The target was transcription elongation factor GreAB from a Syntrophomonadaceae bacterium, possibly just one domain of it.

Target sequence: MGKTKLSFPVLEKLQTHLACIEEEKCQLMDRIFPHISQERADFENELENYVDQLSRFIKSAKKSETQVDSVPFVVIGSEVTVLDLKRKKPLTFKLVGPCDDSKSGCISCMSPVGRSLVLRKVDEAVSVEVPAGLFQYRVQAINM

Starting nanobody, numbered sequentially along the chain: EVQLVESGGGLVQAGGSLRLSCVASGISVNRYFLAWYRQPPGNERDWVATIEYDDIDYADSVKGRFTVSRDNAKNTLYLQMNSLEPEDTATYYCWDLFLDIWGQGTLVTVSS

Predicted complex (target, then binder):
């Protein structure tokens, strides 16, 4: 239950984020995937899993008066540092949601790489194959 | 705020050449994985070429005829298309891998 301690501002951020997703889930799904399809079903399952894991984490977390801004897995809105395994080069991105403004230094949670990073923990690796190539990254750090 | 805008499409005869431009704003073309795709009329989008830092790859169907380059000062990705064939007729799109952002597209029509 008290497995992870989070600062009060980070915990409030996560609670607000979760509430926003739950309120807008159906509208978001219909906007992105207006028709029944396998892609819609896969995204819906991923979103439900994300909400469930985030909700469980928030319920188990304890408030801390010490500033703690790391979380145990990649969440939307977090800053993620990955190692590009092909180039041996670190990259840092802010993971953004489908409704967030895209900016330099961001990665979309809807992009092939961003989608693969959601809920990953430090030291986990992802492999993403698109027609353009194979992209392999390992999560090094997650900050809120 | 981040945008990709393609231009340079038009009507060209077979055997001709065109250069397409993709102007990026809000991101650097030097630091992101960008790609060219095309959508022939009535068909799905097909991958054309990718630039990842200094690595450039091409689909077999365009290899030797198309060349990708970039101008970092203008923050622009180029697709030089030579020896065009009617089968190259399509709307051409620029795509950013990390943001999953597409441009509006630019139409290329190759007539015989």
């Amino acid at each position: 239950m008290g497995k992870t301690k989070l600062s009060f501002p980070v915990l409030e951020k996560l609670q607000t984020h979760l509430a926003c997703i739950e309120e807008e889930k159906c509208q978001l799904m219909d906007r992105i995937f207006p028709h029944i399809s396998q892609e819609r079903a896969d995204f819906e399952n991923e979103l439900e899993n994300y909400v469930d894991q985030l909700s469980r984490f928030i319920k188990s977390a304890k408030k801390s008066e010490t500033q703690v801004d790391s979380v145990p897995f990649v969440v939307i809105g977090s800053e993620v540092t990955v190692l590009d395994l092909k180039r041996k080069k670190p990259l840092t991105f802010k993971l953004v949601g489908p409704c967030d403004d895209s900016k330099s230094g961001c990665i979309s949670c809807m992009s092939p790489v961003g989608r693969s990073l959601v809920l990953r923990k430090v030291d986990e690796a992802v492999s993403v194959e698109v027609p353009a190539g194979l992209f392999q990254y390992r999560v090094q750090a997650i900050n809120m | 705020e981040v945008q990709l805008v393609e231009s340079g499409g038009g009507l060209v005869q077979a055997g001709g050449s065109l250069r397409l431009s993709c102007v990026a704003s809000g991101i650097s073309v030097n630091r992101y994985f960008l790609a060219w795709y095309r959508q022939p009329p009535g068909n799905e989008r097909d991958w054309v070429a990718t630039i990842e830092y200094d690595d450039i790859d091409y689909a077999d169907s365009v290899k030797g005829r198309f060349t990708v380059s970039r101008d970092n000062a203008k923050n622009t990705l180029y697709l030089q298309m030579n020896s065009l064939e009617p089968e190259d007729t399509a709307t051409y799109y620029c795509w950013d891998l990390f943001l999953d952002i597409w441009g509006q597209g630019t139409l290329v029509t190759v007539s015989s």

Every structure and binding outcome here came from computed predictions, not from measurements.

The first candidate, Asp100Asn, was predicted to be a weaker binder than the starting design. Asp100, in the binder's CDR3, had rested against the target's Ser111. The replacement kept the shape but removed the charge, and the model could no longer place the binder with confidence. That one contact did not explain the loss.

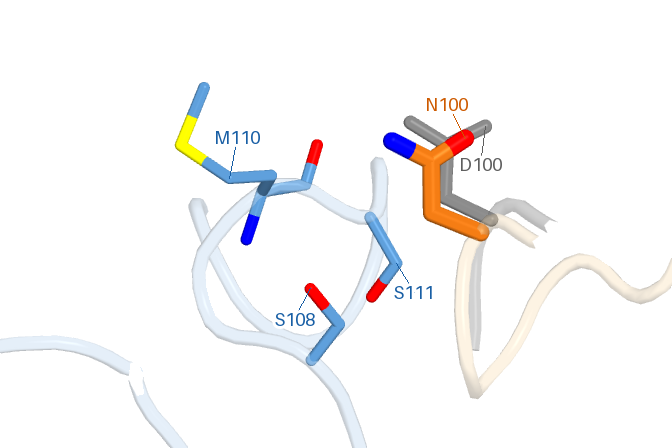
Asp100Asn is laid onto the earlier pose near the target's Ser108, Met110 and Ser111, with the old side chain gray, the new one orange and target residues blue. Dashes in these pictures mark polar contacts in a single prediction; a bond that most other predictions lack is treated as absent in the text.

With Phe98Trp, the binder's hold was expected to loosen. Phe98, also in CDR3, had packed against the target's Phe93, Ile107 and Val113 while its backbone hydrogen-bonded to Ser108 and Ser111. Tryptophan offered a larger aromatic surface to this hydrophobic patch, but no reliable pose emerged to show how it fitted.

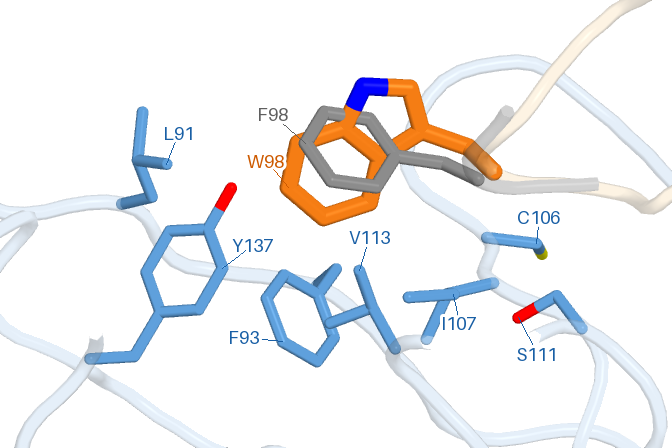
Phe98Trp is shown with target residues including Phe93, Ile107 and Val113.

Gly26Leu+Leu97Ile+Leu99Val reduced predicted binding. Gly26 in CDR1 had made a backbone hydrogen bond with the target's Ser104. In CDR3, Leu97 had touched the target's Pro112 and Val113, and Leu99 its Ser102, Cys106 and Ile107. Losing glycine's flexibility or branching the side chains closer to the backbone could have hurt, but the pose was too uncertain to tell.

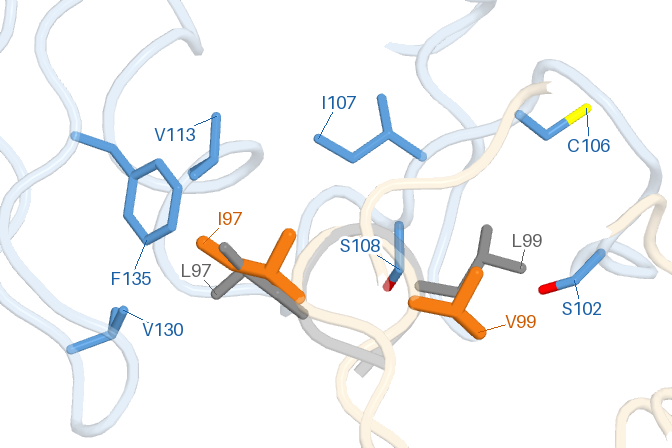
Leu99Val and Leu97Ile are shown with target residues including Cys106, Ile107 and Val113.

Versus the running best, still the starting design, Phe98Trp+Asp100Asn was probably the weaker binder. Combining these CDR3 replacements, at the target's hydrophobic patch and Ser111, rescued neither and gave no dependable pose.

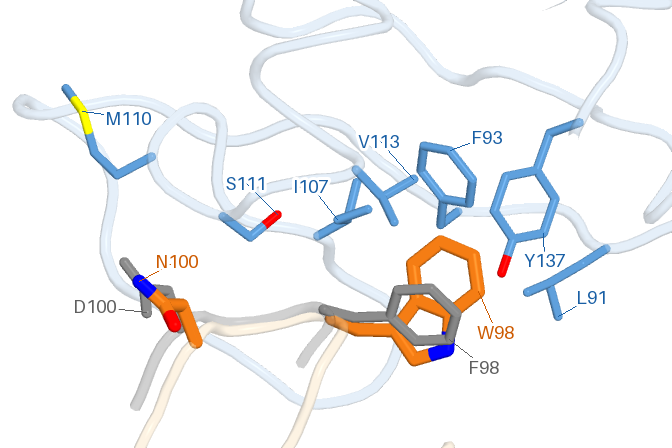
Phe98Trp and Asp100Asn are shown with target residues including Phe93, Ile107 and Ser111.

Phe33Met+Tyr53Phe+Phe98Arg was predicted to loosen the hold. Phe33 in CDR1 had leaned on the target's Phe135, and Tyr53 in CDR2 on its Arg87. Putting a charged arginine into the hydrophobic patch was a plausible culprit, although three changes and an unresolved pose left that unproven.

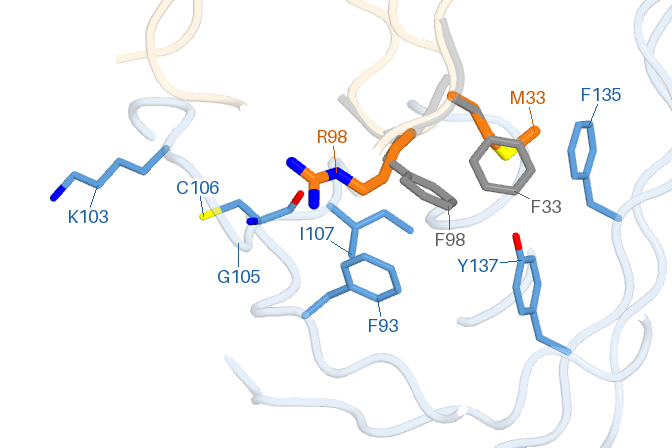
Phe98Arg and Phe33Met are laid onto the earlier pose near target residues including Phe93, Ile107 and Phe135.

Ile27Arg+Asp100Thr lowered computed binding. Ile27 in CDR1 had only grazed the target's Ser104, while Asp100 had sat against Ser111. The pair added one positive charge and removed a negative one, and the binder found no convincing placement.

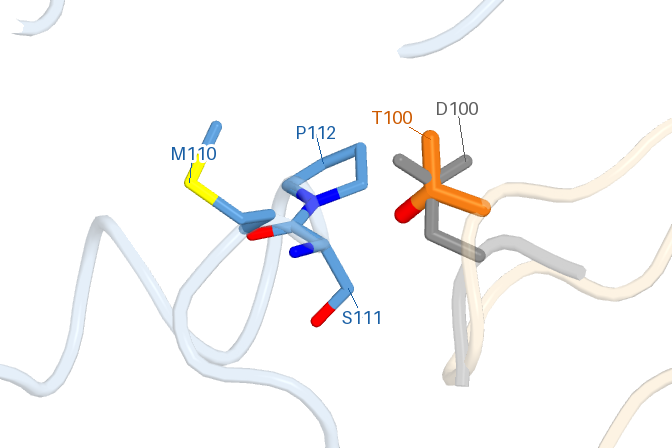
Asp100Thr is shown with the target's Met110, Ser111 and Pro112.

Ile27Leu+Tyr32Gly+Glu52Arg was probably weaker than the running best. Beside the conservative swap at 27, it removed CDR1's Tyr32, which had hydrogen-bonded to the backbone of the target's Gly105. Glu52 in CDR2 had formed a salt bridge with the target's Arg87, though it also lay near the like-charged Asp84. Arginine may have traded one repulsion for another, but there was no trustworthy pose to check.

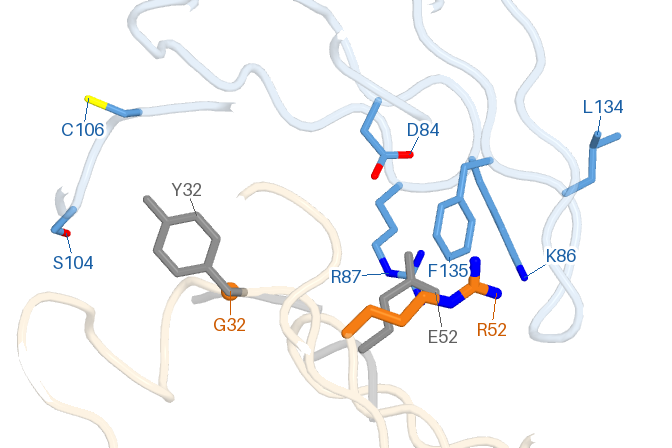
Glu52Arg and Tyr32Gly are shown with target residues including Asp84, Arg87 and Ser104.

With Glu52Tyr+Phe98Trp, the hold was expected to tighten greatly, and this became the running best. Tyr52 gave up the salt bridge but still packed against the target's Arg87, and it hydrogen-bonded to Asp84 where glutamate had clashed in charge. Trp98 kept the old contacts and also reached the target's Leu91 and Phe135. Elsewhere, the binder's Phe33 shifted from Phe135 to Val130, and its Asp57 met Ala132. Since Phe98Trp alone had fared worse, the gain apparently depended on Tyr52, by itself or together with the tryptophan.

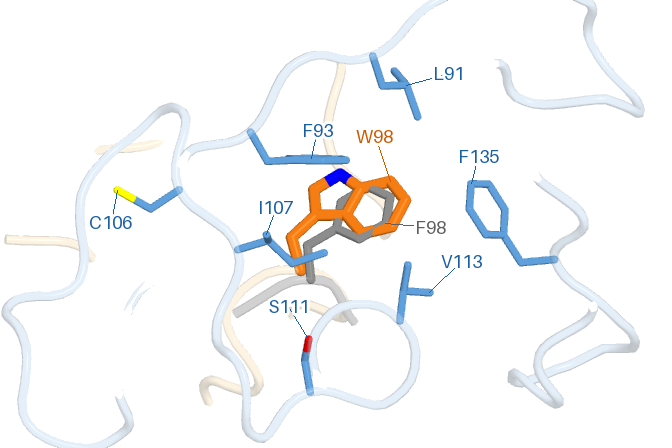
Phe98Trp is shown with target residues including Leu91, Phe93 and Phe135.

Tyr32Asn+Asp57Asn+Leu97Glu sharply reduced predicted binding, leaving the pose in doubt. It altered the binder's contacts with the target's Gly105 and Ala132, and put a carboxylate where Leu97 had nestled against Pro112 and Val130. Charge on that nonpolar surface was likely costly, though it was not tested alone.

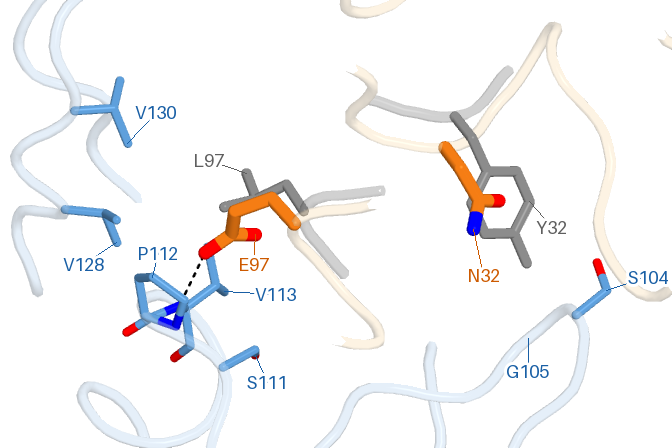
Leu97Glu and Tyr32Asn are shown with target residues including Gly105, Pro112 and Val130.

Versus the running best, Tyr32Lys+Asp100Phe was probably a far weaker binder. Lysine replaced the hydrogen-bond partner of the target's Gly105, and a bulky ring replaced the small acid beside Ser111. No credible pose remained to separate their effects.

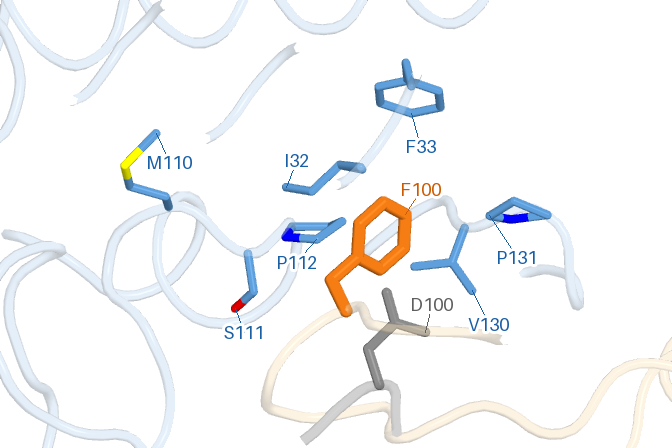
Asp100Phe is shown with target residues including Met110, Ser111 and Pro112.

Asp100Asn alone, now on the Tyr52 and Trp98 background, was predicted to loosen the hold greatly. The binder again lacked a settled position, suggesting that the charge beside the target's Ser111 mattered in this setting, even without a salt bridge.

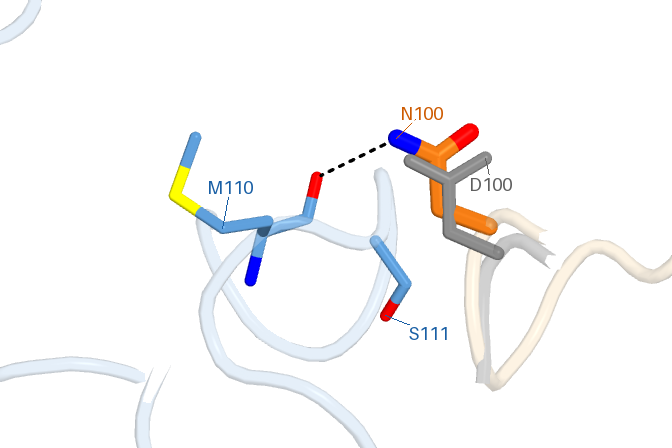
Asp100Asn is shown with the target's Met110 and Ser111.

Ser28Asp improved predicted binding and was carried forward. This CDR1 position made no lasting contact with the target before or after, so contacts did not explain the gain. An effect on loop shape or overall charge was possible.

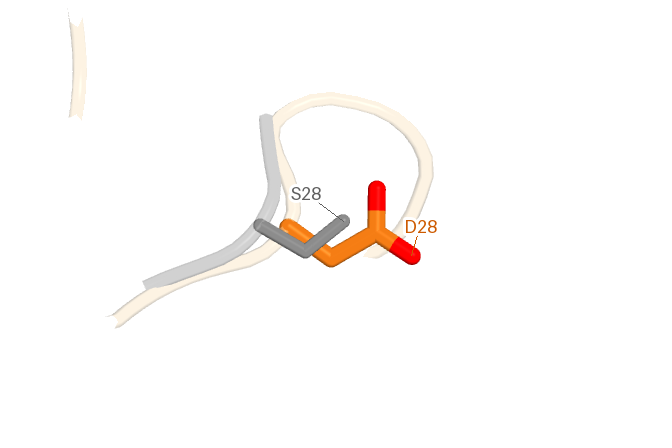
Ser28Asp is shown with no target residue close enough to draw.

Tyr32Glu+Phe33Val+Trp98Phe was probably the stronger binder and became the running best. Glu32 lost the hydrogen bond to the target's Gly105. Val33 met the target's Phe135, whereas Phe33 had touched Val130 and Pro131. The restored Phe98 covered less of the patch but kept the target's Phe93 and Ile107 and both hydrogen bonds. Meanwhile, the binder's Thr50 gained a hydrogen bond to the Ala132 backbone and its Leu97 reached Val113, while its Asp55 lost a salt bridge with Lys86. The smaller side chains may have let the loops settle better, but no single replacement could be credited.

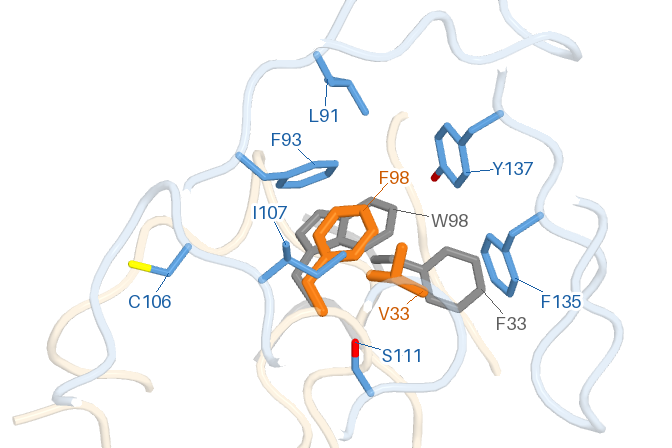
Trp98Phe and Phe33Val are shown with target residues including Phe93, Ile107 and Phe135.

With Val29Ile+Phe98Trp, the hold was expected to stay about the same, so the running best stood. Position 29 in CDR1 had no steady contact either way. Trp98 added the target's Leu91, Val113 and Tyr137, but the backbone bond between the binder's Gly26 and the target's Ser104 disappeared. Broader packing brought no net gain.

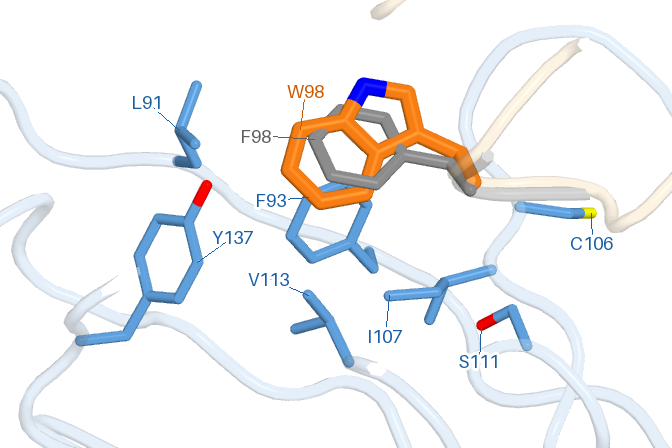
Phe98Trp is shown with target residues including Leu91, Val113 and Tyr137.

Arg31Ala+Phe98Trp+Asp100Asn did essentially nothing to predicted binding and was not kept. Ala31 shed CDR1's faint contacts with the target's Thr92, Ser104 and Gly105. Trp98 added the target's Leu91, Asn100 touched Met110 as well as Ser111, and the binder's Leu97 lost Val113. Asparagine was tolerated here, perhaps because Ser28Asp, Tyr32Glu and Arg31Ala had made the binder more negative elsewhere.

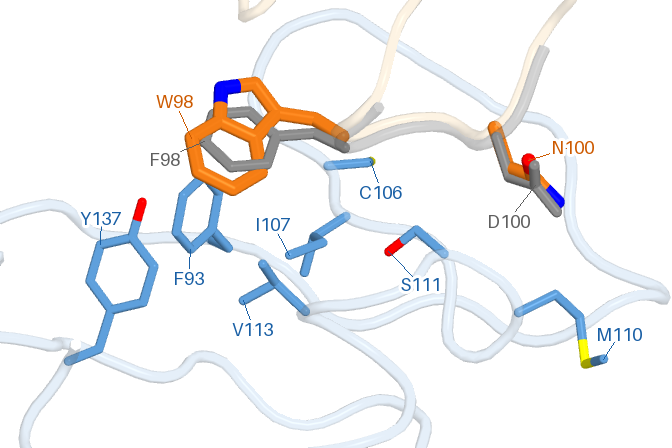
Phe98Trp and Asp100Asn are shown with target residues including Phe93, Met110 and Ser111.

Gly26Ala+Val33Gln was probably far weaker than the running best, and its pose was unreliable. Alanine could have strained the backbone that bonded to the target's Ser104, and polar glutamine may have suited the target's Phe135 less well than valine.

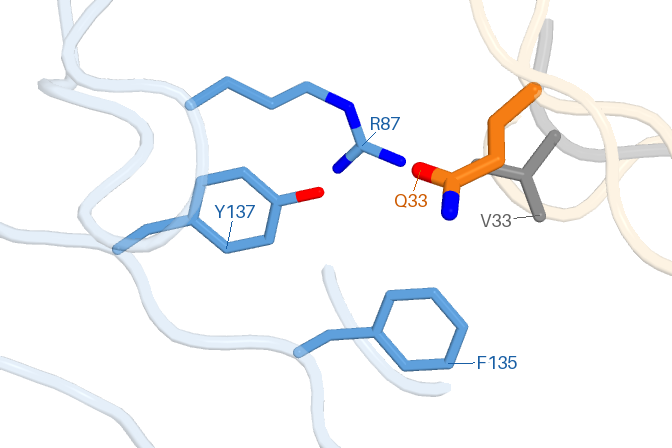
Val33Gln is shown with the target's Arg87, Phe135 and Tyr137.

The best design overall carried Ser28Asp+Tyr32Glu+Phe33Val+Glu52Tyr, with position 98 back at phenylalanine. It was predicted to bind far better than the start, with a confidently modelled interface.

Final sequence: EVQLVESGGGLVQAGGSLRLSCVASGIDVNREVLAWYRQPPGNERDWVATIYYDDIDYADSVKGRFTVSRDNAKNTLYLQMNSLEPEDTATYYCWDLFLDIWGQGTLVTVSS

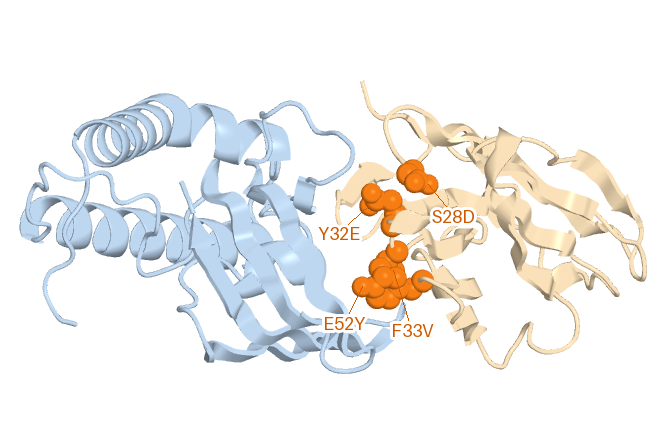
The final complex is shown with the target pale blue, the binder pale orange and side chains that differ from the start as orange spheres.

For this target, the predictions favored an aromatic residue at binder position 98, against the target's Phe93 and Ile107, with its backbone bonded to Ser108 and Ser111. Phenylalanine was enough. Around it, the best design used the binder's Trp95, Leu97, Leu99 and Val33 to cover the target's Pro112, Val113, Cys106 and Phe135. In CDR2, the favored arrangement was a neutral, hydrogen-bonding Tyr52 by the target's Asp84 and Arg87, with Tyr53 and Asp55 also engaging that arginine. The binder's Trp47 and Thr50 held the target's Ala132 loop, and its Gly26 bonded to Ser104.

The predictions also favored aspartate at binder position 28 and, as the safer choice, at 100, while Tyr32 was dispensable. Candidates that replaced Gly26, put a charge at 97 or 98, or placed arginine at 52 or glutamine at 33 all fared worse. Each included other replacements, so these are cautions rather than isolated effects.